Designing a minibinder against an Opitutae Sel1 repeat protein

The target was a Sel1 repeat family protein from Opitutae, and the sequence used may represent just one domain of it.

Target sequence: MKCLIPIIIIVVASLGPSHRLGATEDANDFIGPVLAAADSGNATAQALVGTMYYYGYGLNQDYKKAFFWYKLAAEFGEVSAQATLGRMYYLGHAVRQDLVQAHKWYDIASINGHEDAGSYRHRVSEKMSHDQIIEAQELAASWIYKFKN

The starting binder was a 64-residue miniprotein with two helices joined by a loop.

Starting sequence: MTAVEKFIEEETEDADEKEKILEKLKKKTKSKDLKEKVEIAIEEVKLLQTRLKALKEFVEKLKQ

In silico complex, binder last:
């Protein structure tokens, strides 16, 4: 197959859920408890609510609400949400693209043990000036210092 | 609970297969621009895999 673009389009178009979540009754049994845990400060639940809005799992898809919940989870130290926040800034999803913020959050995620965020940070850095990279590194260091202290 | 558990299982299997396909495509892709698009897609699939695992664990705790 010499034509890779159609294959990429098909795969990208199917990146979201391939199946629908079941009936409203079953969804309510799961959604309510997740929302309650997120409201009470559980960072893993906050990231899950972000995902539910991002893909429309049992909730109407809403990228702005997804961003709100991912940001909250990231600020509370949820490592996968830190990587997701970096991705949202990189792609300009729900927020204007901001390479400094993307680099910052991927850096934070990498320092906190995210396996792939270092690679994602390097991809972002290829599009940044030296001064932008320094700014992002300083913001990440500042955030980590405040989070630990 | 069975519908949510089945949804999680099927989505996890699909995400795992998508990752395998995308990793093979990444190796075959020589265009820098196209390779970057493939890498962005792999990133999304891996983040989804992490979320499906977390969702599974949350659902398991609800059963207890």
């Amino acid at each position: 197959m010499k034509c890779l673009i159609p294959i990429i389009i098909i795969v990208v178009a199917s990146l979201g859920p391939s199946h629908r979540l079941g009936a409203t009754e079953d969804a309510n049994d799961f959604i309510g408890p997740v929302l309650a845990a997120a409201d009470s400060g559980n960072a893993t639940a906050q990231a899950l609510v972000g995902t539910m809005y991002y893909y429309g799992y049992g909730l109407n898809q809403d990228y702005k609400k997804a961003f709100f919940w991912y940001k909250l989870a990231a600020e509370f130290g949820e490592v996968s949400a830190q990587a997701t926040l970096g991705r949202m800034y990189y792609l300009g999803h729900a927020v204007r693209q901001d390479l400094v913020q993307a680099h910052k959050w991927y850096d934070i995620a990498s320092i906190n043990g995210h396996e792939d965020a270092g690679s994602y940070r390097h991809r972002v850095s290829e599009k940044m000036s030296h001064d932008q990279i320094i700014e992002a590194q300083e913001l990440a260091a500042s955030w980590i210092y405040k989070f630990k202290n | 609970m069975t519908a949510v558990e089945k949804f999680i299982e099927e989505e996890t299997e699909d995400a795992d297969e998508k990752e395998k396909i995308l990793e093979k495509l990444k190796k075959k892709t020589k265009s820098k621009d196209l390779k970057e698009k493939v890498e962005i897609a792999i990133e999304e699939v891996k983040l989804l895999q992490t979320r499906l695992k977390a969702l599974k664990e949350f659902v398991e705790k609800l059963k207890q």

The site stretched across several target helices. It took in a hydrophobic segment from Leu4 to Val11, a loop from Leu15 to Leu21, a nonpolar patch around Phe30 and Pro33, and a more polar surface bearing Tyr55, Thr84, Arg87 and Arg123. Every structure and binding outcome described here was computed, not measured.

Each design made one replacement in the binder and was compared with the reference, meaning the best design up to that point. The starting binder was the first reference.

1. Replacing Leu34 with Lys made the modelled interaction much weaker. Leu34, in the binder's second helix, had nestled against the target's Leu4, Ile5 and Ile8. With lysine, no reliable bound arrangement emerged, probably because a charged group is a poor partner for three hydrocarbon side chains.

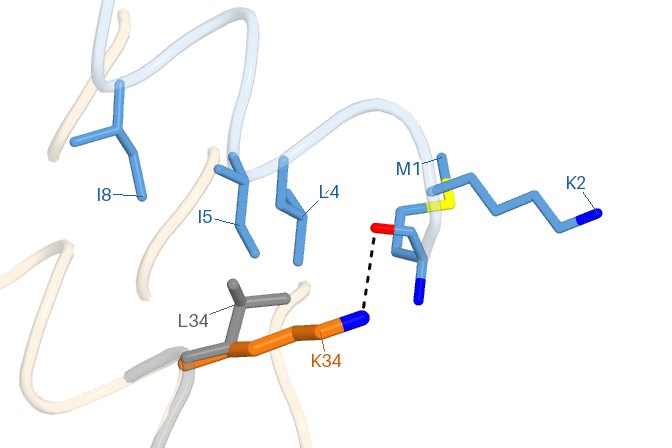
Binder Leu34 to Lys beside target Leu4, Ile5 and Ile8, with the old side chain gray, the new one orange and target residues blue. In every panel, a dashed line is a polar contact in that particular model; a bond that most other predictions lack is treated as absent in the text.

2. Leu62 to Arg gave a poorer predicted binder. Both side chains, near the end of the second helix, touched the target's Pro33, and a few contacts appeared elsewhere. No lost contact explained the result, though arginine's charge may have been unwelcome on this nonpolar patch.

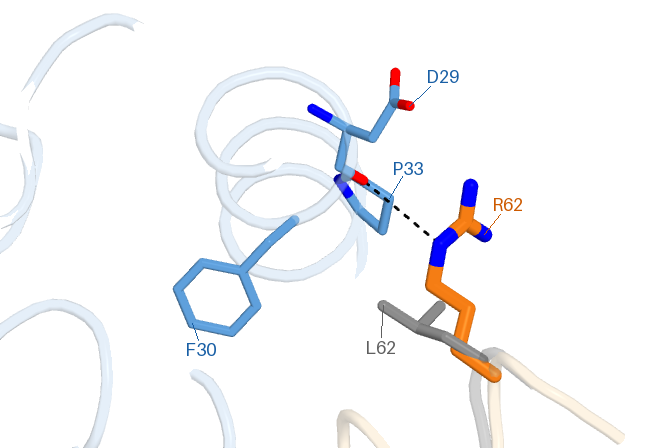
Binder Leu62 to Arg, with target Asp29, Phe30 and Pro33.

3. With Glu43 changed to Leu, predicted binding was far weaker. From the second helix, the glutamate had formed salt bridges with the target's Arg87 and Arg123, hydrogen-bonded to Tyr106 and lain against Tyr120. Leucine offers neither charge nor hydrogen bonds, a likely reason the binder could no longer be placed with confidence.

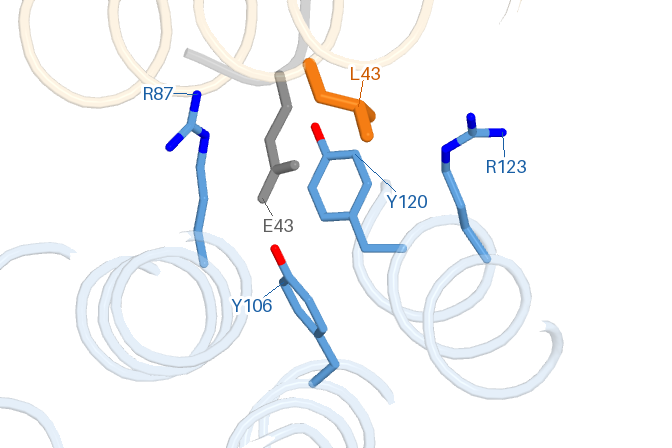
Binder Glu43 to Leu, with target Arg87, Tyr106, Tyr120 and Arg123.

4. Phe58 to Arg weakened the modelled interaction sharply. The ring, late in the second helix, had covered the target's Pro33, Val34 and Leu48, and the arginine variant had no dependable pose. Such a surface presumably rewards nonpolar bulk and offers little to compensate a buried charge.

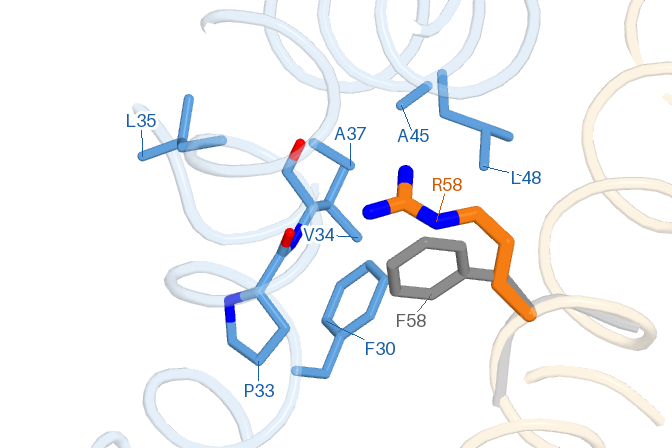
Binder Phe58 to Arg, overlaid on the earlier design's pose, with target Phe30, Pro33, Val34 and Leu48.

5. Changing Glu36 to Pro produced a much poorer predicted binder. This second-helix glutamate had a hydrogen bond to the target's Tyr90, a contact with Arg123 and a salt bridge with Lys127. The variant's placement was uncertain. Proline removes the acid and can also distort a helix, and this design could not separate the two effects.

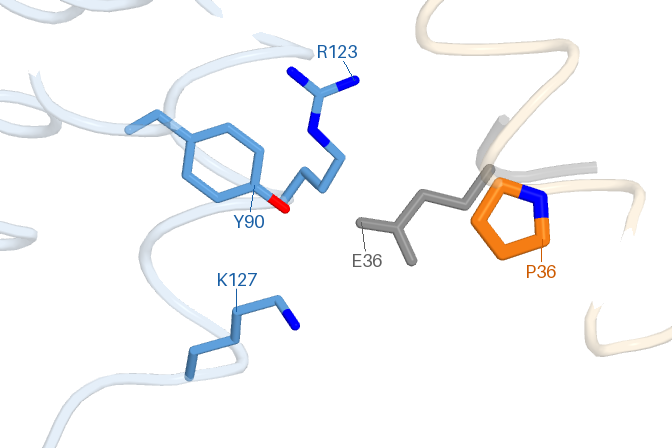
Binder Glu36 to Pro, with target Tyr90, Arg123 and Lys127.

6. Predicted binding was weaker after Val4 was replaced with Met. Early in the first helix, valine had touched the target's Leu21, Asp26 and Phe30, and methionine kept all but Asp26. The longer, more flexible chain may have fitted less neatly despite being nonpolar too.

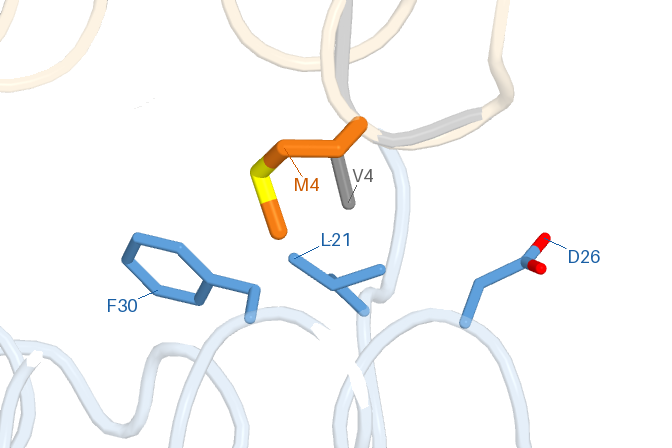
Binder Val4 to Met, with target Leu21, Asp26 and Phe30.

7. Thr29 to Val left the modelled interaction about the same. This loop residue had only grazed the target's Leu4, and valine grazed both Leu4 and Ile8. Swapping a hydroxyl for a methyl seemed to matter little so far out on the rim.

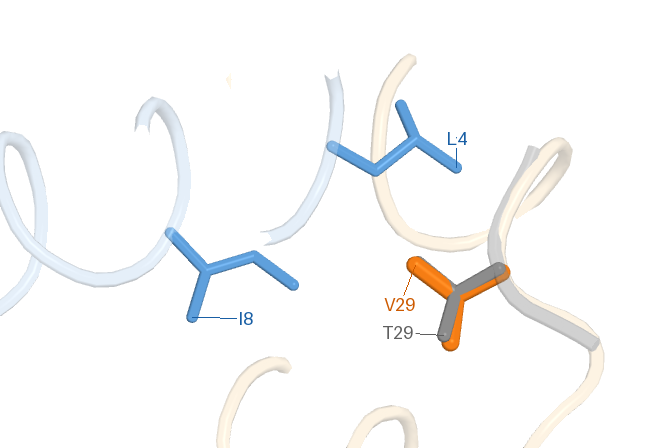
Binder Thr29 to Val, with target Leu4 and Ile8.

8. Glu10 to Gln made no real difference to predicted binding. In the first helix, glutamate had just brushed the target's His19, while glutamine leaned on it more fully. Neither the closer contact nor the lost charge appeared important, and the starting binder remained the reference.

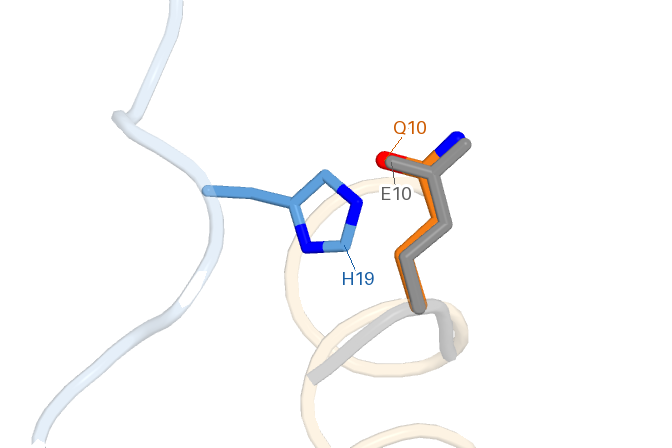
Binder Glu10 to Gln, with target His19.

9. When Leu25 became Glu, the modelled interaction got stronger. Leucine, late in the first helix, had rested against the target's Leu4 and Ile8, whereas glutamate kept only Ile8. The contacts did not explain the gain, although glutamate can lay its carbon stem against a nonpolar neighbor while leaving its charge in water. This design became the reference.

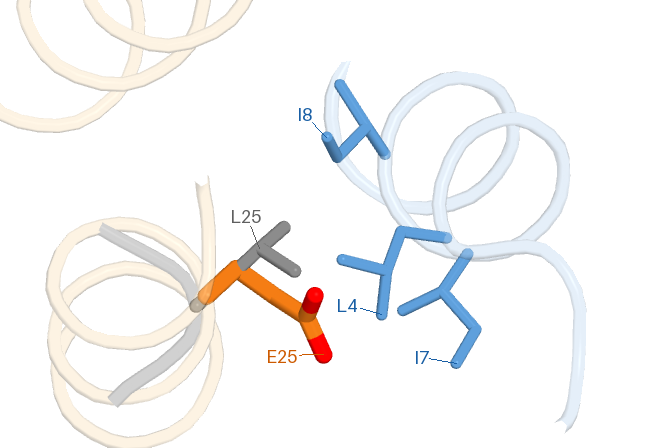
Binder Leu25 to Glu, with target Leu4, Ile7 and Ile8.

10. Glu44 to Ile was a far poorer predicted binder than the new reference. Midway along the second helix, the glutamate had touched the target's Leu15, hydrogen-bonded to Tyr55 and formed a salt bridge with Arg87. Isoleucine yielded no trustworthy complex, plausibly because its side chain could serve neither polar partner.

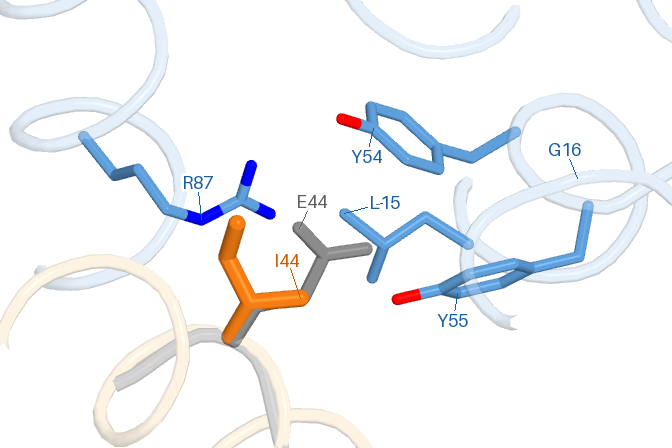
Binder Glu44 to Ile, with target Leu15, Tyr54, Tyr55 and Arg87.

11. Replacing Thr50 with Leu made predicted binding much weaker. Threonine, in the second helix, had only skimmed the target's Ser80, and leucine skimmed Ser80 and His114. Nearby, binder Arg51 gained a hydrogen bond to the backbone of target Ser80, while binder Leu47 lost its contact with target Thr84. Added bulk may have disturbed the local fit, but these small shifts hardly accounted for so large a loss.

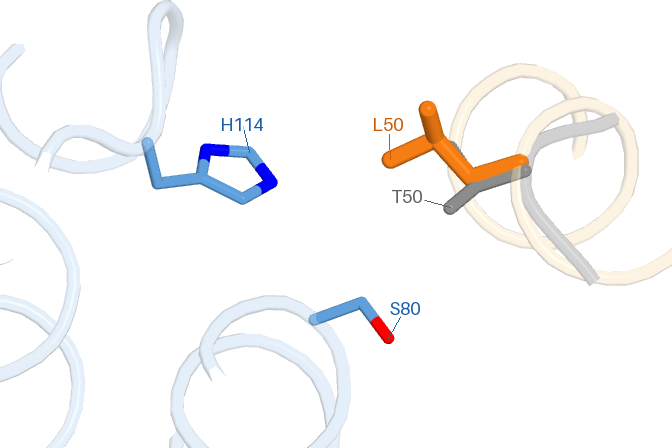
Binder Thr50 to Leu, with target Ser80 and His114.

12. The modelled interaction got weaker with Lys18 changed to Leu. From the first helix, lysine had touched the target's Val11 and Ser14 and hydrogen-bonded to Ser18 and the Ser14 backbone. Leucine retained only Val11, and binder Glu11 also lost its bond to the backbone of target Ser18. New salt bridges from binder Glu10 and Asp14 to target Arg20 apparently did not make up for this.

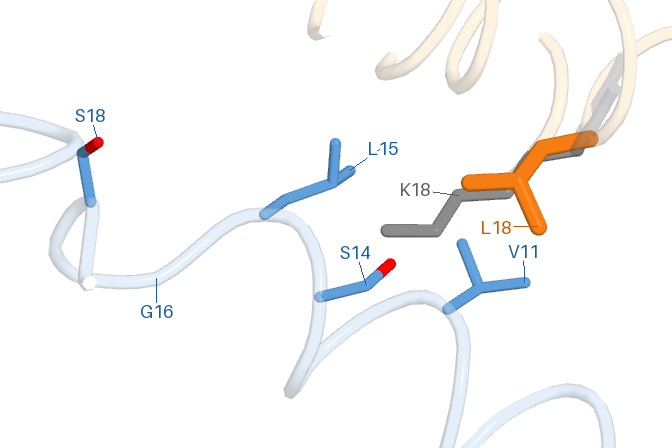
Binder Lys18 to Leu, with target Val11, Ser14 and Ser18.

13. Thr29 to Gly was about as good a predicted binder as the reference. Neither residue held a lasting contact with the target. Together with the valine result, this suggested that the side chain at this loop position contributed little.

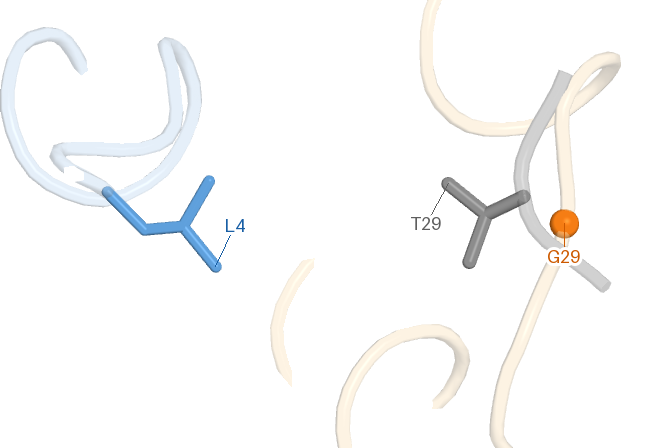
Binder Thr29 to Gly, with target Leu4.

14. With Arg51 replaced by Gln, predicted binding was stronger. Arginine, in the second helix, had contacted the target's Ala47, Thr51 and Ser80, with hydrogen bonds to Thr51 and Thr84. Glutamine stayed against Ala47 and Thr51 and bonded to Thr51 and Ser80. A shorter, neutral amide may have suited these small, uncharged residues better, even though some first-helix contacts with target His19 and Arg20 dropped away. The new reference carried Glu25 and Gln51.

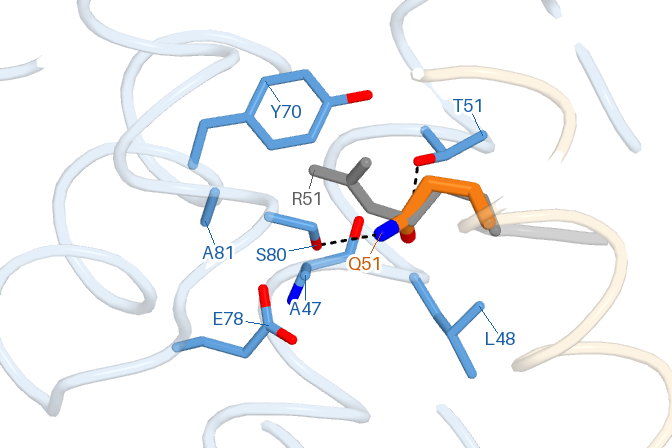
Binder Arg51 to Gln, with target Ala47, Leu48, Thr51 and Ser80.

15. Glu44 to Leu left the modelled interaction far weaker. Leucine touched the target's Leu15, Tyr54 and Arg87 and made a backbone hydrogen bond with Tyr55, but the salt bridge to Arg87 was gone. Binder Ile40 and Glu43 also lost their close fit against target Tyr90 and Tyr106, respectively. As with isoleucine, nonpolar contact seemed a poor substitute for the carboxylate.

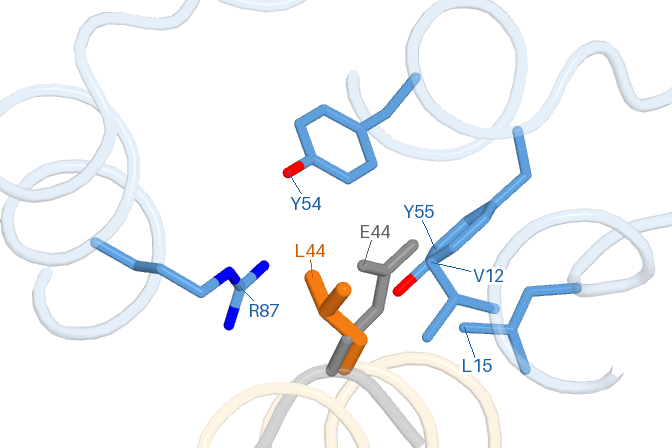
Binder Glu44 to Leu, with target Leu15, Tyr54, Tyr55 and Arg87.

16. Changing Leu47 to Ala gave a better predicted binder. The second-helix leucine had pressed against the target's Thr84, while alanine made only faint contact with Thr84 and Arg87. Binder Glu44 gained a hydrogen bond to target Tyr54, and binder Glu11 gained one to target Tyr57. Less bulk may have let the binder settle more comfortably on this polar surface. Ala47 joined Glu25 and Gln51 in the reference.

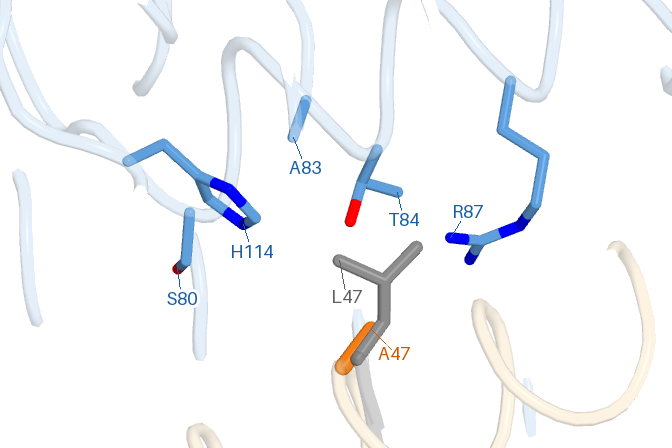
Binder Leu47 to Ala, with target Ala83, Thr84 and Arg87.

17. Predicted binding was essentially unchanged by Ala3 to Ser. At the start of the first helix, alanine had brushed the target's Ala27, and serine brushed Asp26 as well. The added hydroxyl found no hydrogen-bond partner on the target, which may be why it mattered so little.

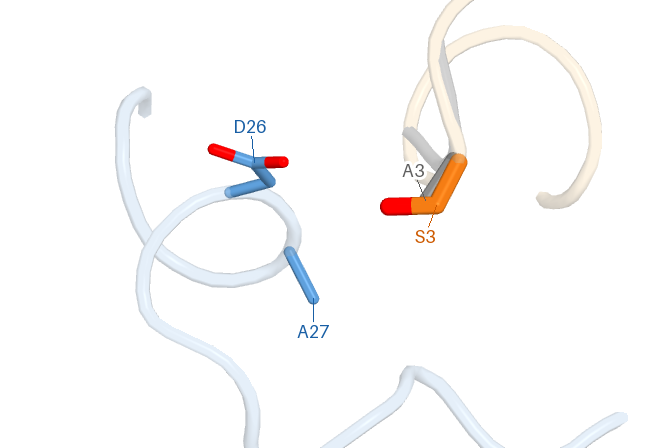
Binder Ala3 to Ser, with target Asp26 and Ala27.

18. Asp14 to Asn kept the modelled interaction roughly level. The first-helix aspartate had hydrogen-bonded to the target's Ser18, whereas asparagine had no persistent contact. Binder Glu11 lost its bond to the backbone of that serine too, so both links appeared dispensable.

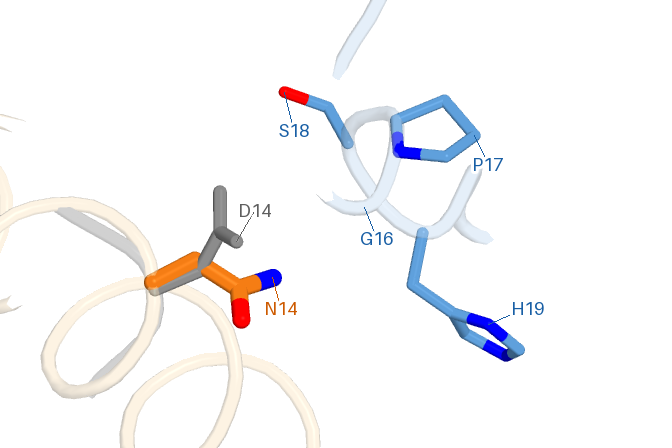
Binder Asp14 to Asn, with target Pro17, Ser18 and His19.

19. Replacing Asp14 with Glu gave a comparable predicted binder. The longer acid hydrogen-bonded to the target's His19 instead of Ser18, and binder Glu11 again lost its bond to that serine's backbone. Like the asparagine result, this suggested that position 14 needed no particular partner. The reference stayed as it was.

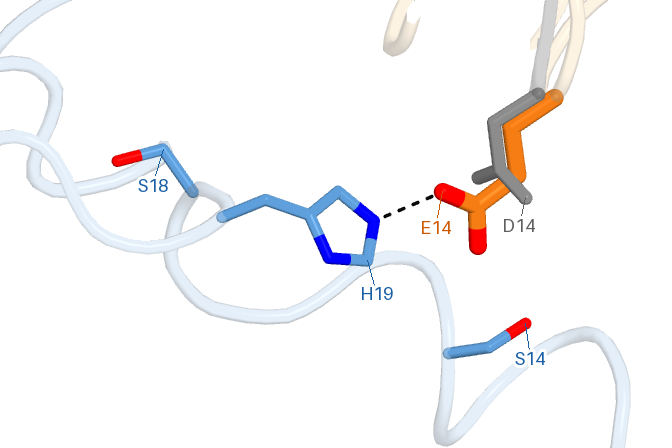
Binder Asp14 to Glu, with target Ser14, Ser18 and His19.

The best design overall was design 16, which combined Leu25 to Glu, Arg51 to Gln and Leu47 to Ala. It was a far better predicted binder than the starting sequence, and its interface was modelled with confidence.

Final sequence: MTAVEKFIEEETEDADEKEKILEKEKKKTKSKDLKEKVEIAIEEVKALQTQLKALKEFVEKLKQ

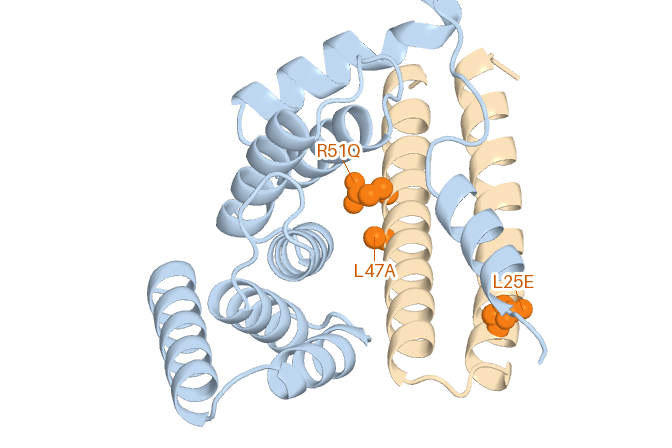
The whole final complex, with the target pale blue, the binder pale orange and side chains that differ from the start shown as orange spheres.

For this target, the predictions favored acidic side chains facing the arginine- and tyrosine-rich surface. In the final model, binder Glu43 paired with target Arg87 and Arg123, and binder Glu36 with target Lys127. Binder Glu44 bonded to target Tyr54 and lay against Arg87, though no longer as a salt bridge. Hydrophobic replacements at 43 or 44, and proline at 36, were among the changes most clearly disfavored.

They also favored nonpolar anchors: binder Leu34 against target Ile8, and binder Val4, Phe58 and Leu62 on the patch around target Phe30 and Pro33. Positive charges at 34, 58 or 62 and the longer methionine at 4 all weakened predicted binding. Beside the target's Ser14 and Ser18, the hydrogen-bonding Lys18 did better than leucine. Binder Phe7, Glu11, Ile40, Leu48 and Leu55 also made interface contacts but were never varied.

Near the target's Ser80 and Thr84, the predictions favored modest side chains on the binder: alanine at 47, threonine at 50 and neutral glutamine at 51, rather than leucine at the first two or arginine at the third. Glutamate was preferred to leucine at 25, for reasons the contacts left open. Binder positions 3, 10, 14 and 29 tolerated the replacements tried, making them the likeliest places to vary without changing predicted binding.